# A nanobody against a bacterial CheW-like domain

The surface covered by this nanobody was built mostly from β-strands of a bacterial CheW-like domain-containing protein. It offered exposed backbone, hydrophobic side chains and scattered charges of both signs.

The target sequence: MMFLYVRVGNRDVALRLEDVEEVVKKKTLTPIPLSPPGFEGVMLLRGSPVPVYSLSSIMGEEKGEGKIVVVLKEKRGLLVDEVLGIKKGEPTPLSGSELASGTLGDTVVLDIEKIKRRIKW

The starting nanobody, numbered sequentially along the chain rather than by an antibody scheme: QVQLVETGGGLVQPGGSLRLSCTASGFLSDYLLRTWYRQAPGKQRELVAVILLLNNDKNYTDSVRGRFTISRDNTKNMVYLQMNSLKPEDTAVYYCNVRLPSSWGQGTQVTVSS

Folding the sequences together gives this model.
């Protein structure tokens, strides 16, 4: 199984590549008044609106430069600081985590379904 | 408006080689991920190869590792899939980087048969 490795603050995490639709440089984000913490705004991607959320805010990590948007298949974006690469692996399951499904060595694999619940797509 | 066009498919004997090309019309400088997918009749579309343009990091599904090579030509805004040692199970329609909201493109047919 393939994973996209990203940096968020001082931490590296992994996303399942099959959940990722695109990886794009951040474009102009249009803010929405009264949006919840962690919502960064709406980005237009080929004319389609993509709501973008700060992955550092979701994870409670330090804010970084936030230059890259990882677009998920549900047409939502996660703002991350860097994209590090693509690696194969078989995660060790992790139970009881609010955001994660497993680990690849020292790297946490985020669970998109748990993230969706945290931010109430 | 961005369109991705796959070319280079065809009929080839087992053990043969083909080179697929993915040509972009329009502006793609913000898109950092290029992928090749394939879909055989009656099967789910599967990822074949991926390249991250930021650092040329590459990866492949196990069934093609060592036989297929993804690459790019920055001067022509093109991405390639070099397919060597082709097998009948590689027979499929091949698509590049087409998970845009509008639709998958037409793809290019690869048929490996004696």
């Amino acid at each position: 199984m393939m994973f996209l490795y990203v940096r968020v603050g001082n931490r590296d995490v992994a996303l399942r590549l099959e959940d990722v639709e695109e990886v794009v440089k951040k474009k102009t984000l249009t803010p929405i008044p009264l949006s919840p913490p962690g919502f960064e705004g709406v980005m237009l991607l080929r004319g389609s609106p993509v709501p973008v959320y700060s992955l550092s805010s979701i994870m409670g990590e330090e804010k970084g430069e936030g230059k890259i948007v990882v677009v998920l298949k549900e047409k939502r974006g996660l703002l991350v600081d860097e994209v590090l690469g693509i690696k194969k692996g078989e995660p060790t399951p992790l139970s009881g985590s609010e955001l994660a499904s497993g680990t690849l060595g020292d790297t946490v694999v985020l669970d998109i379904e748990k993230i969706k619940r945290r931010i109430k797509w | 408006q961005v369109q991705l066009v796959e070319t280079g498919g065809g009929l080839v004997q087992p053990g043969g080689s083909l080179r697929l090309s993915c040509t972009a019309s329009g502006f793609l400088s913000d898109y950092l991920l290029r992928t090749w997918y394939r879909q055989a009749p009656g099967k789910q579309r599967e990822l074949v190869a991926v390249i991250l343009l930021l650092n040329n990091d590459k990866n492949y599904t196990d069934s093609v590792r060592g036989r297929f090579t993804i690459s790019r030509d920055n001067t022509k805004n093109m991405v390639y899939l070099q397919m060597n040692s082709l097998k009948p199970e590689d027979t499929a329609v091949y698509y590049c980087n087409v998970r845009l909201p509008s639709s998958w493109g037409q793809g290019t047919q690869v048929t490996v048969s004696s």

The structures and binding outcomes we will go through all came from computation, and none from measurement. Each variant mutated the best nanobody so far, the working design, and was compared with it.

## Leu32Met/Leu52Trp

The predicted consequence of Leu32Met/Leu52Trp was much weaker binding. In CDR1, Leu32 had paired its backbone with the target's Val23 and packed along Val23 to Lys25, while Leu52 in CDR2 rested on target Val83. The longer replacements may have fitted poorly, but the variant had no reliable pose to check.

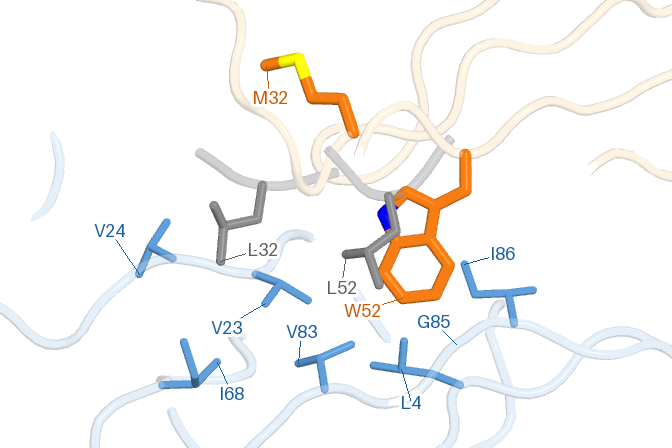
Leu32Met/Leu52Trp near Val23, Val24 and Val83, with old side chains gray, new ones orange and target residues blue. The close-ups each come from a single predicted structure, whose polar contacts are dashed; the discussion ignores those that don't recur across predictions.

## Phe27Ala/Leu52Met

Swapped into the working design, Phe27Ala/Leu52Met impaired predicted binding. Phe27 in CDR1 had no steady target contact, whereas Leu52 touched target Val83. With the pose uncertain, either a less supported loop or a more flexible side chain could have been responsible.

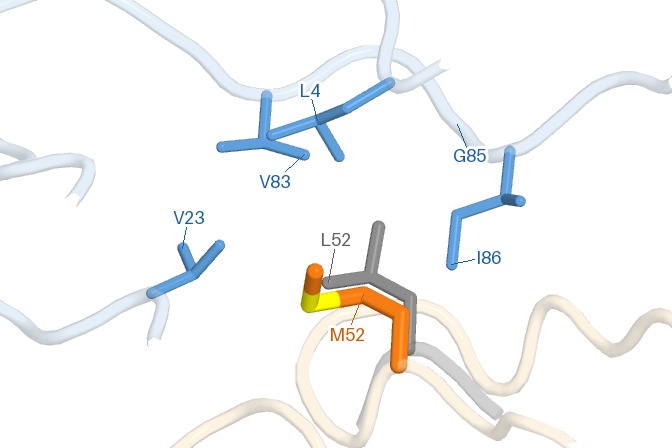
Leu52Met beside target Val23, Val83 and Ile86.

## Leu28Ser

Leu28Ser was predicted to preserve affinity. Neither leucine nor serine held a steady target contact from this CDR1 position, which probably explains the indifference. We kept the starting design.

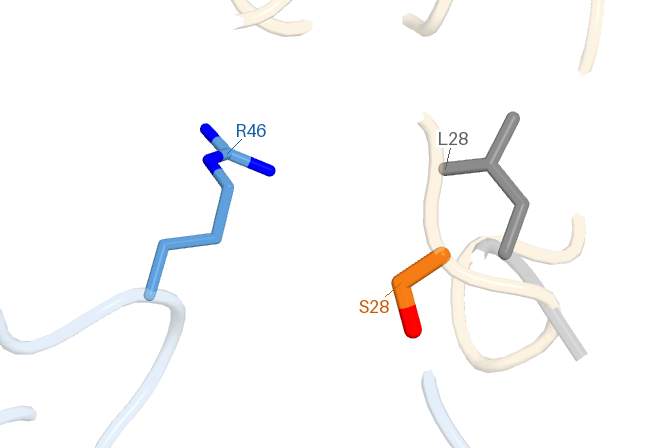
Leu28Ser near target Arg46.

## Leu28Tyr/Asp57Val

With Leu28Tyr/Asp57Val, a great deal of predicted affinity was lost. Asp57 in CDR2 had packed on target Gly85 and hydrogen-bonded to the Ile86 backbone. Valine's side chain cannot make such a bond, though the unresolved pose and accompanying tyrosine left the cause open.

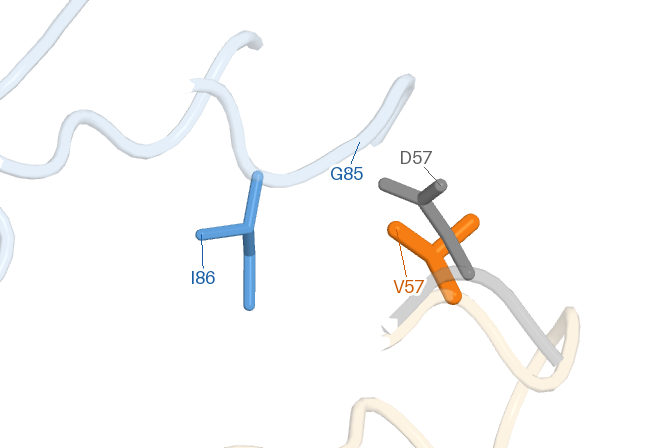
Asp57Val beside target Gly85 and Ile86.

## Asn59Trp

The Asn59Trp variant's affinity was estimated to be lower than the working design's. Asn59 in CDR2 had touched target Met2 and hydrogen-bonded to the Ile86 backbone. No dependable pose emerged, but a bulky indole plausibly could not replace that small amide.

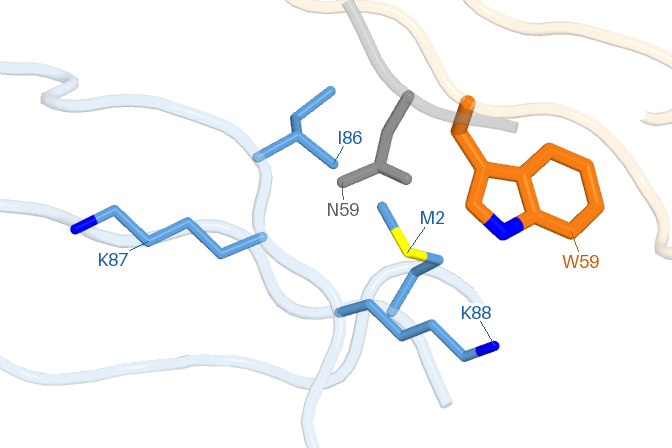
Asn59Trp near target Met2, Ile86 and Lys88.

## Tyr31Gly/Arg99Gly

Tyr31Gly/Arg99Gly strengthened predicted binding and became the working design. Tyr31 in CDR1 had packed on target Glu22, Val24, Leu45 and Arg46, hydrogen-bonding to the last. Arg99 in CDR3 had lain against target Glu21, near the like-charged Lys73.

Both glycines only grazed the target, and Leu32 lost its packing on target Lys25, so the contacts did not explain the gain. Relief of crowding or repulsion was possible, but neither mutation could be credited alone.

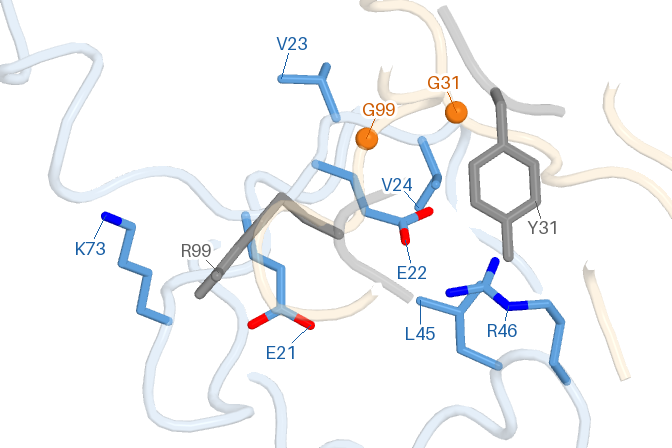
Tyr31Gly/Arg99Gly near target Glu21, Glu22, Arg46 and Lys73.

## Gly31Ile

Introducing Gly31Ile impaired modelled binding. Isoleucine merely brushed target Glu22 to Val24 and Arg46, although the binder's Val2 regained contact with Arg46, and Asp30 with target Lys25. Perhaps the loop needed glycine's backbone freedom more than those contacts.

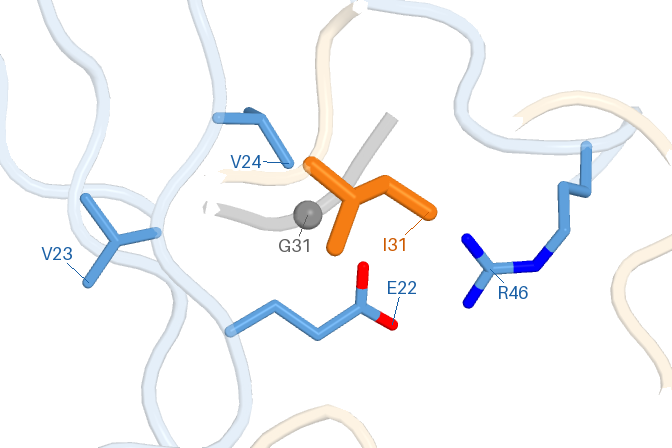
Gly31Ile beside target Glu22, Val24 and Arg46.

## Asn59Arg/Gly99Gln

Asn59Arg/Gly99Gln was predicted to lower affinity sharply. It replaced the amide bonded to target Ile86 and put a side chain back near target Glu21 and Glu22. Either could have crowded the interface, but the model found no convincing pose.

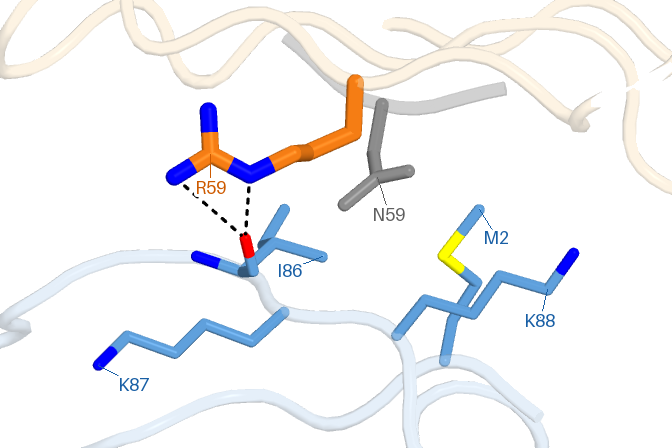
Asn59Arg near target Met2, Ile86 and Lys88.

## Leu33Asn

As a result of Leu33Asn, predicted affinity fell steeply. Leu33 in CDR1 had packed on target Val23; asparagine instead hydrogen-bonded to that residue's backbone and touched Glu22. The binder's Leu52 also shifted from target Val83 to Gly85 and Ile86. Apparently the new bond could not repay the lost hydrophobic packing.

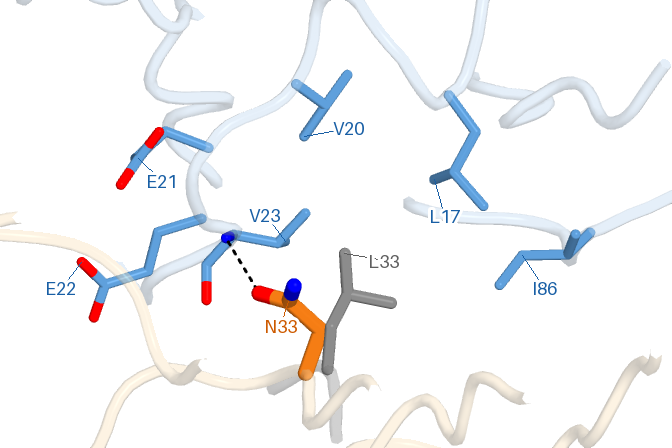
Leu33Asn beside target Glu22 and Val23.

## Val50Thr/Asp57Glu

The affinity of Val50Thr/Asp57Glu was estimated to be far below the working design's. Val50 in CDR2 had packed on target Leu17 and Ile86. Threonine brought a hydroxyl to that greasy patch, while glutamate lengthened the side chain that had bonded to Ile86. Both were plausible costs, with no trustworthy pose to separate them.

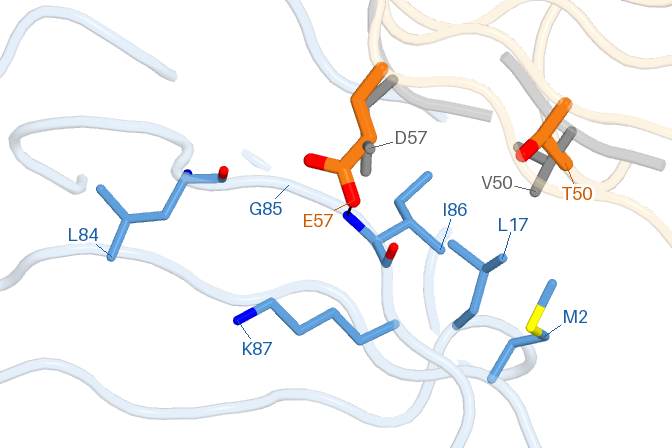
Val50Thr/Asp57Glu near target Leu17, Gly85 and Ile86.

## Gly31Arg/Val50Leu

The computed consequence of Gly31Arg/Val50Leu was greatly weakened binding. Arg31 formed a salt bridge with target Glu22 but also pressed against the positive Arg46. Leu50 kept target Ile86 and lost Leu17. Neither the salt bridge nor renewed contacts from Asp30 and Leu32 to target Lys25 rescued the pair.

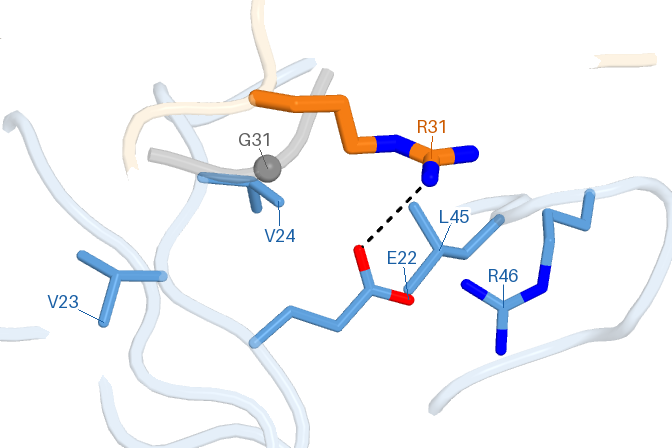
Gly31Arg between target Glu22 and Arg46.

## Val50Phe/Asn59Asp

Placed in the working design, Val50Phe/Asn59Asp severely impaired predicted binding, and the pose became uncertain. Phenylalanine may have been too large for valine's place against target Leu17 and Ile86. Aspartate, unlike asparagine, has no side-chain hydrogen to donate to the Ile86 backbone.

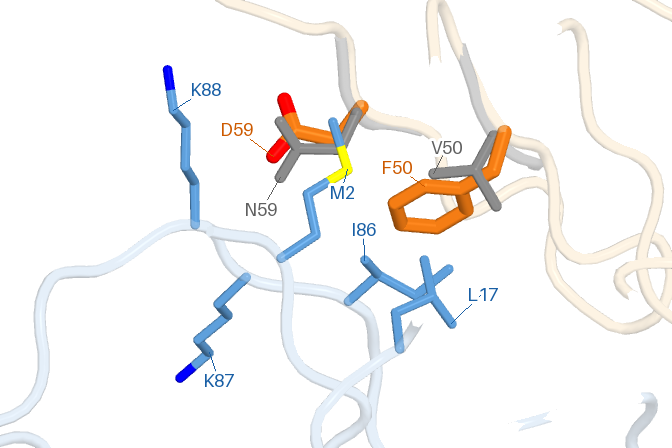
Val50Phe/Asn59Asp laid onto the earlier design's pose, near target Met2, Leu17 and Ile86.

## Leu100Arg

Leu100Arg was predicted to enhance affinity, and we carried it forward. Leu100 in CDR3 had scarcely reached target Glu21. Arginine packed on target Glu18 and made a backbone-to-backbone hydrogen bond with Val20, while the binder's Val98 gained contact with target Glu22. This acidic stretch probably suited a long, positive side chain, despite the target's nearby Lys73.

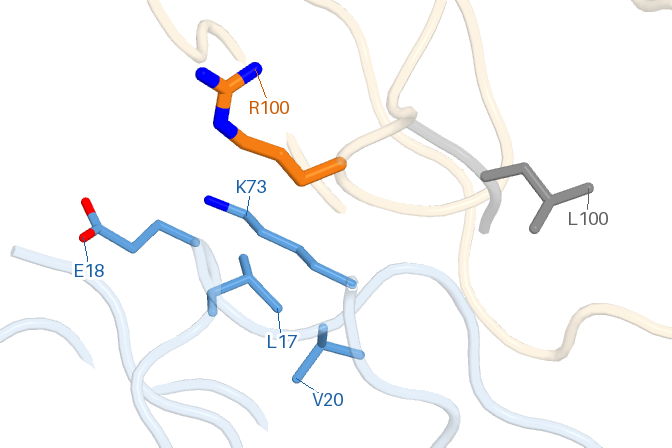
Leu100Arg near target Glu18, Val20 and Lys73, with the old binder laid onto the new pose.

## Asp57Asn

With Asp57Asn, predicted affinity was lost. Asparagine kept the hydrogen bond to target Ile86 and touched Gly85, while Arg100 moved its backbone bond from target Val20 to Glu21. These contacts offered no clear explanation, though aspartate's charge may have mattered.

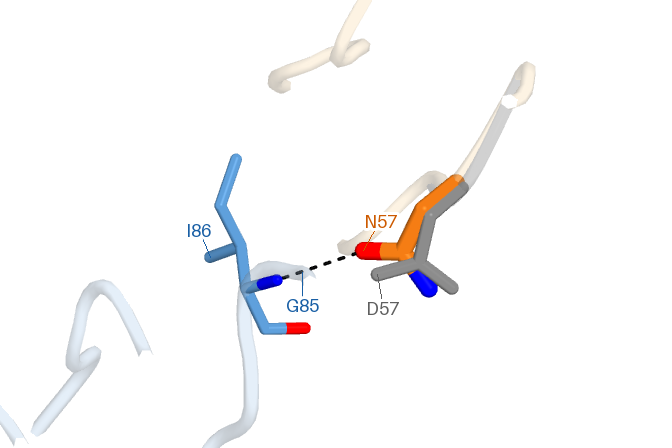
Asp57Asn beside target Gly85 and Ile86.

## Leu32Ile

The Leu32Ile variant's affinity was estimated to be much lower than the working design's. Isoleucine retained the backbone bond and packing with target Val23 but no longer reached Val24. The two side chains are isomers, so shape, more than hydrophobicity, seemed to decide the fit.

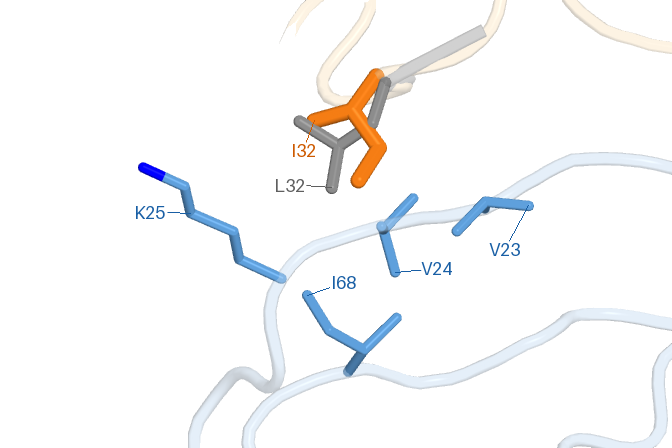
Leu32Ile beside target Val23, Val24 and Ile68.

## Pro101Arg

Pro101Arg strengthened modelled binding and joined the working design. Proline had no steady target contact from this CDR3 position; arginine packed on target Glu22 and formed a salt bridge with it. Arg101 also lay near the positive target Arg46, but that residue gained a salt bridge from the binder's Asp30 and a hydrogen bond from the Phe27 backbone.

Arg100 switched its backbone bond from target Val20 to Glu21, Val50 left target Leu17, and Val98 left Glu22. The new charge pairs probably outweighed those losses.

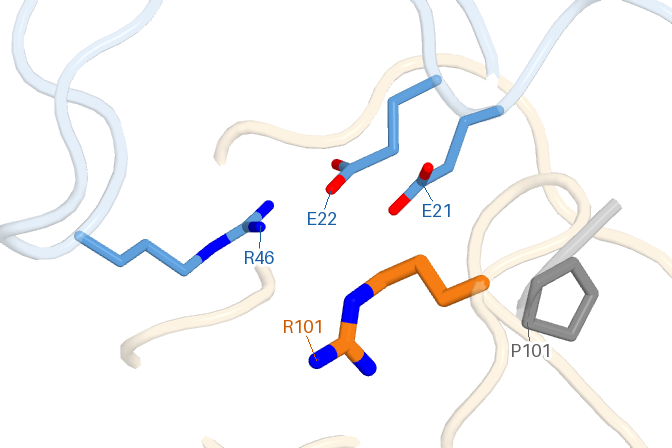
Pro101Arg near target Glu21, Glu22 and Arg46.

## Asp57Trp

Swapping in Asp57Trp badly impaired predicted binding. Aspartate had sat against target Gly85 while bonding to the Ile86 backbone. An indole probably could not reproduce that close polar fit, although no credible pose showed where it went.

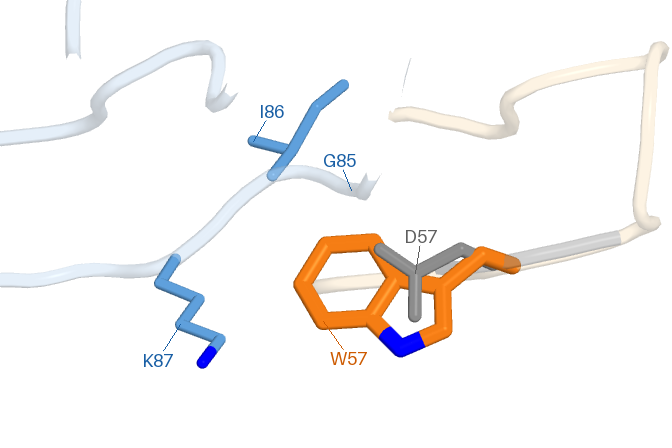
Asp57Trp near target Gly85, Ile86 and Lys87.

## What this target wants

The best design carried Tyr31Gly/Arg99Gly/Leu100Arg/Pro101Arg. It was predicted to bind far better than the start, with a confidently modelled interface.

Its sequence: QVQLVETGGGLVQPGGSLRLSCTASGFLSDGLLRTWYRQAPGKQRELVAVILLLNNDKNYTDSVRGRFTISRDNTKNMVYLQMNSLKPEDTAVYYCNVGRRSSWGQGTQVTVSS

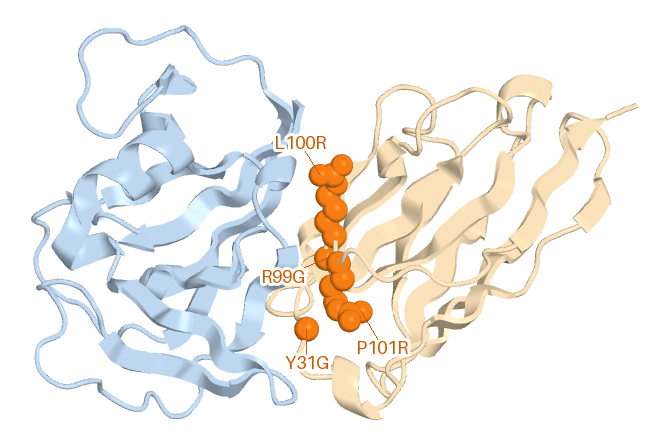
The final complex, with the target pale blue, the binder pale orange and side chains that differ from the start as orange spheres.

The predictions favored a closely fitted hydrophobic center: Leu32 paired with the target's Val23 backbone and reaching Val24, and Leu33 packed on Val23. Val50 on target Ile86 and Leu52 on Val83 also looked worth keeping, though they were only changed alongside other positions. Along the target's Gly85 and Ile86, they favored short polar side chains, specifically Asp57 and Asn59.

They also favored glycine at binder position 31, introduced together with glycine at 99, and arginines at 100 and 101 facing the target's acidic stretch around Glu21 and Glu22. The binder's Asp30 and Asp62 met the target's basic residues in the model, but were never varied.

The changes to avoid, by these predictions, were bulk at binder positions 57 and 59, loss of the charge at 57, a polar residue at 33, and isoleucine at 31 or 32. An added hydrogen bond or salt bridge was, by itself, no assurance of stronger predicted binding.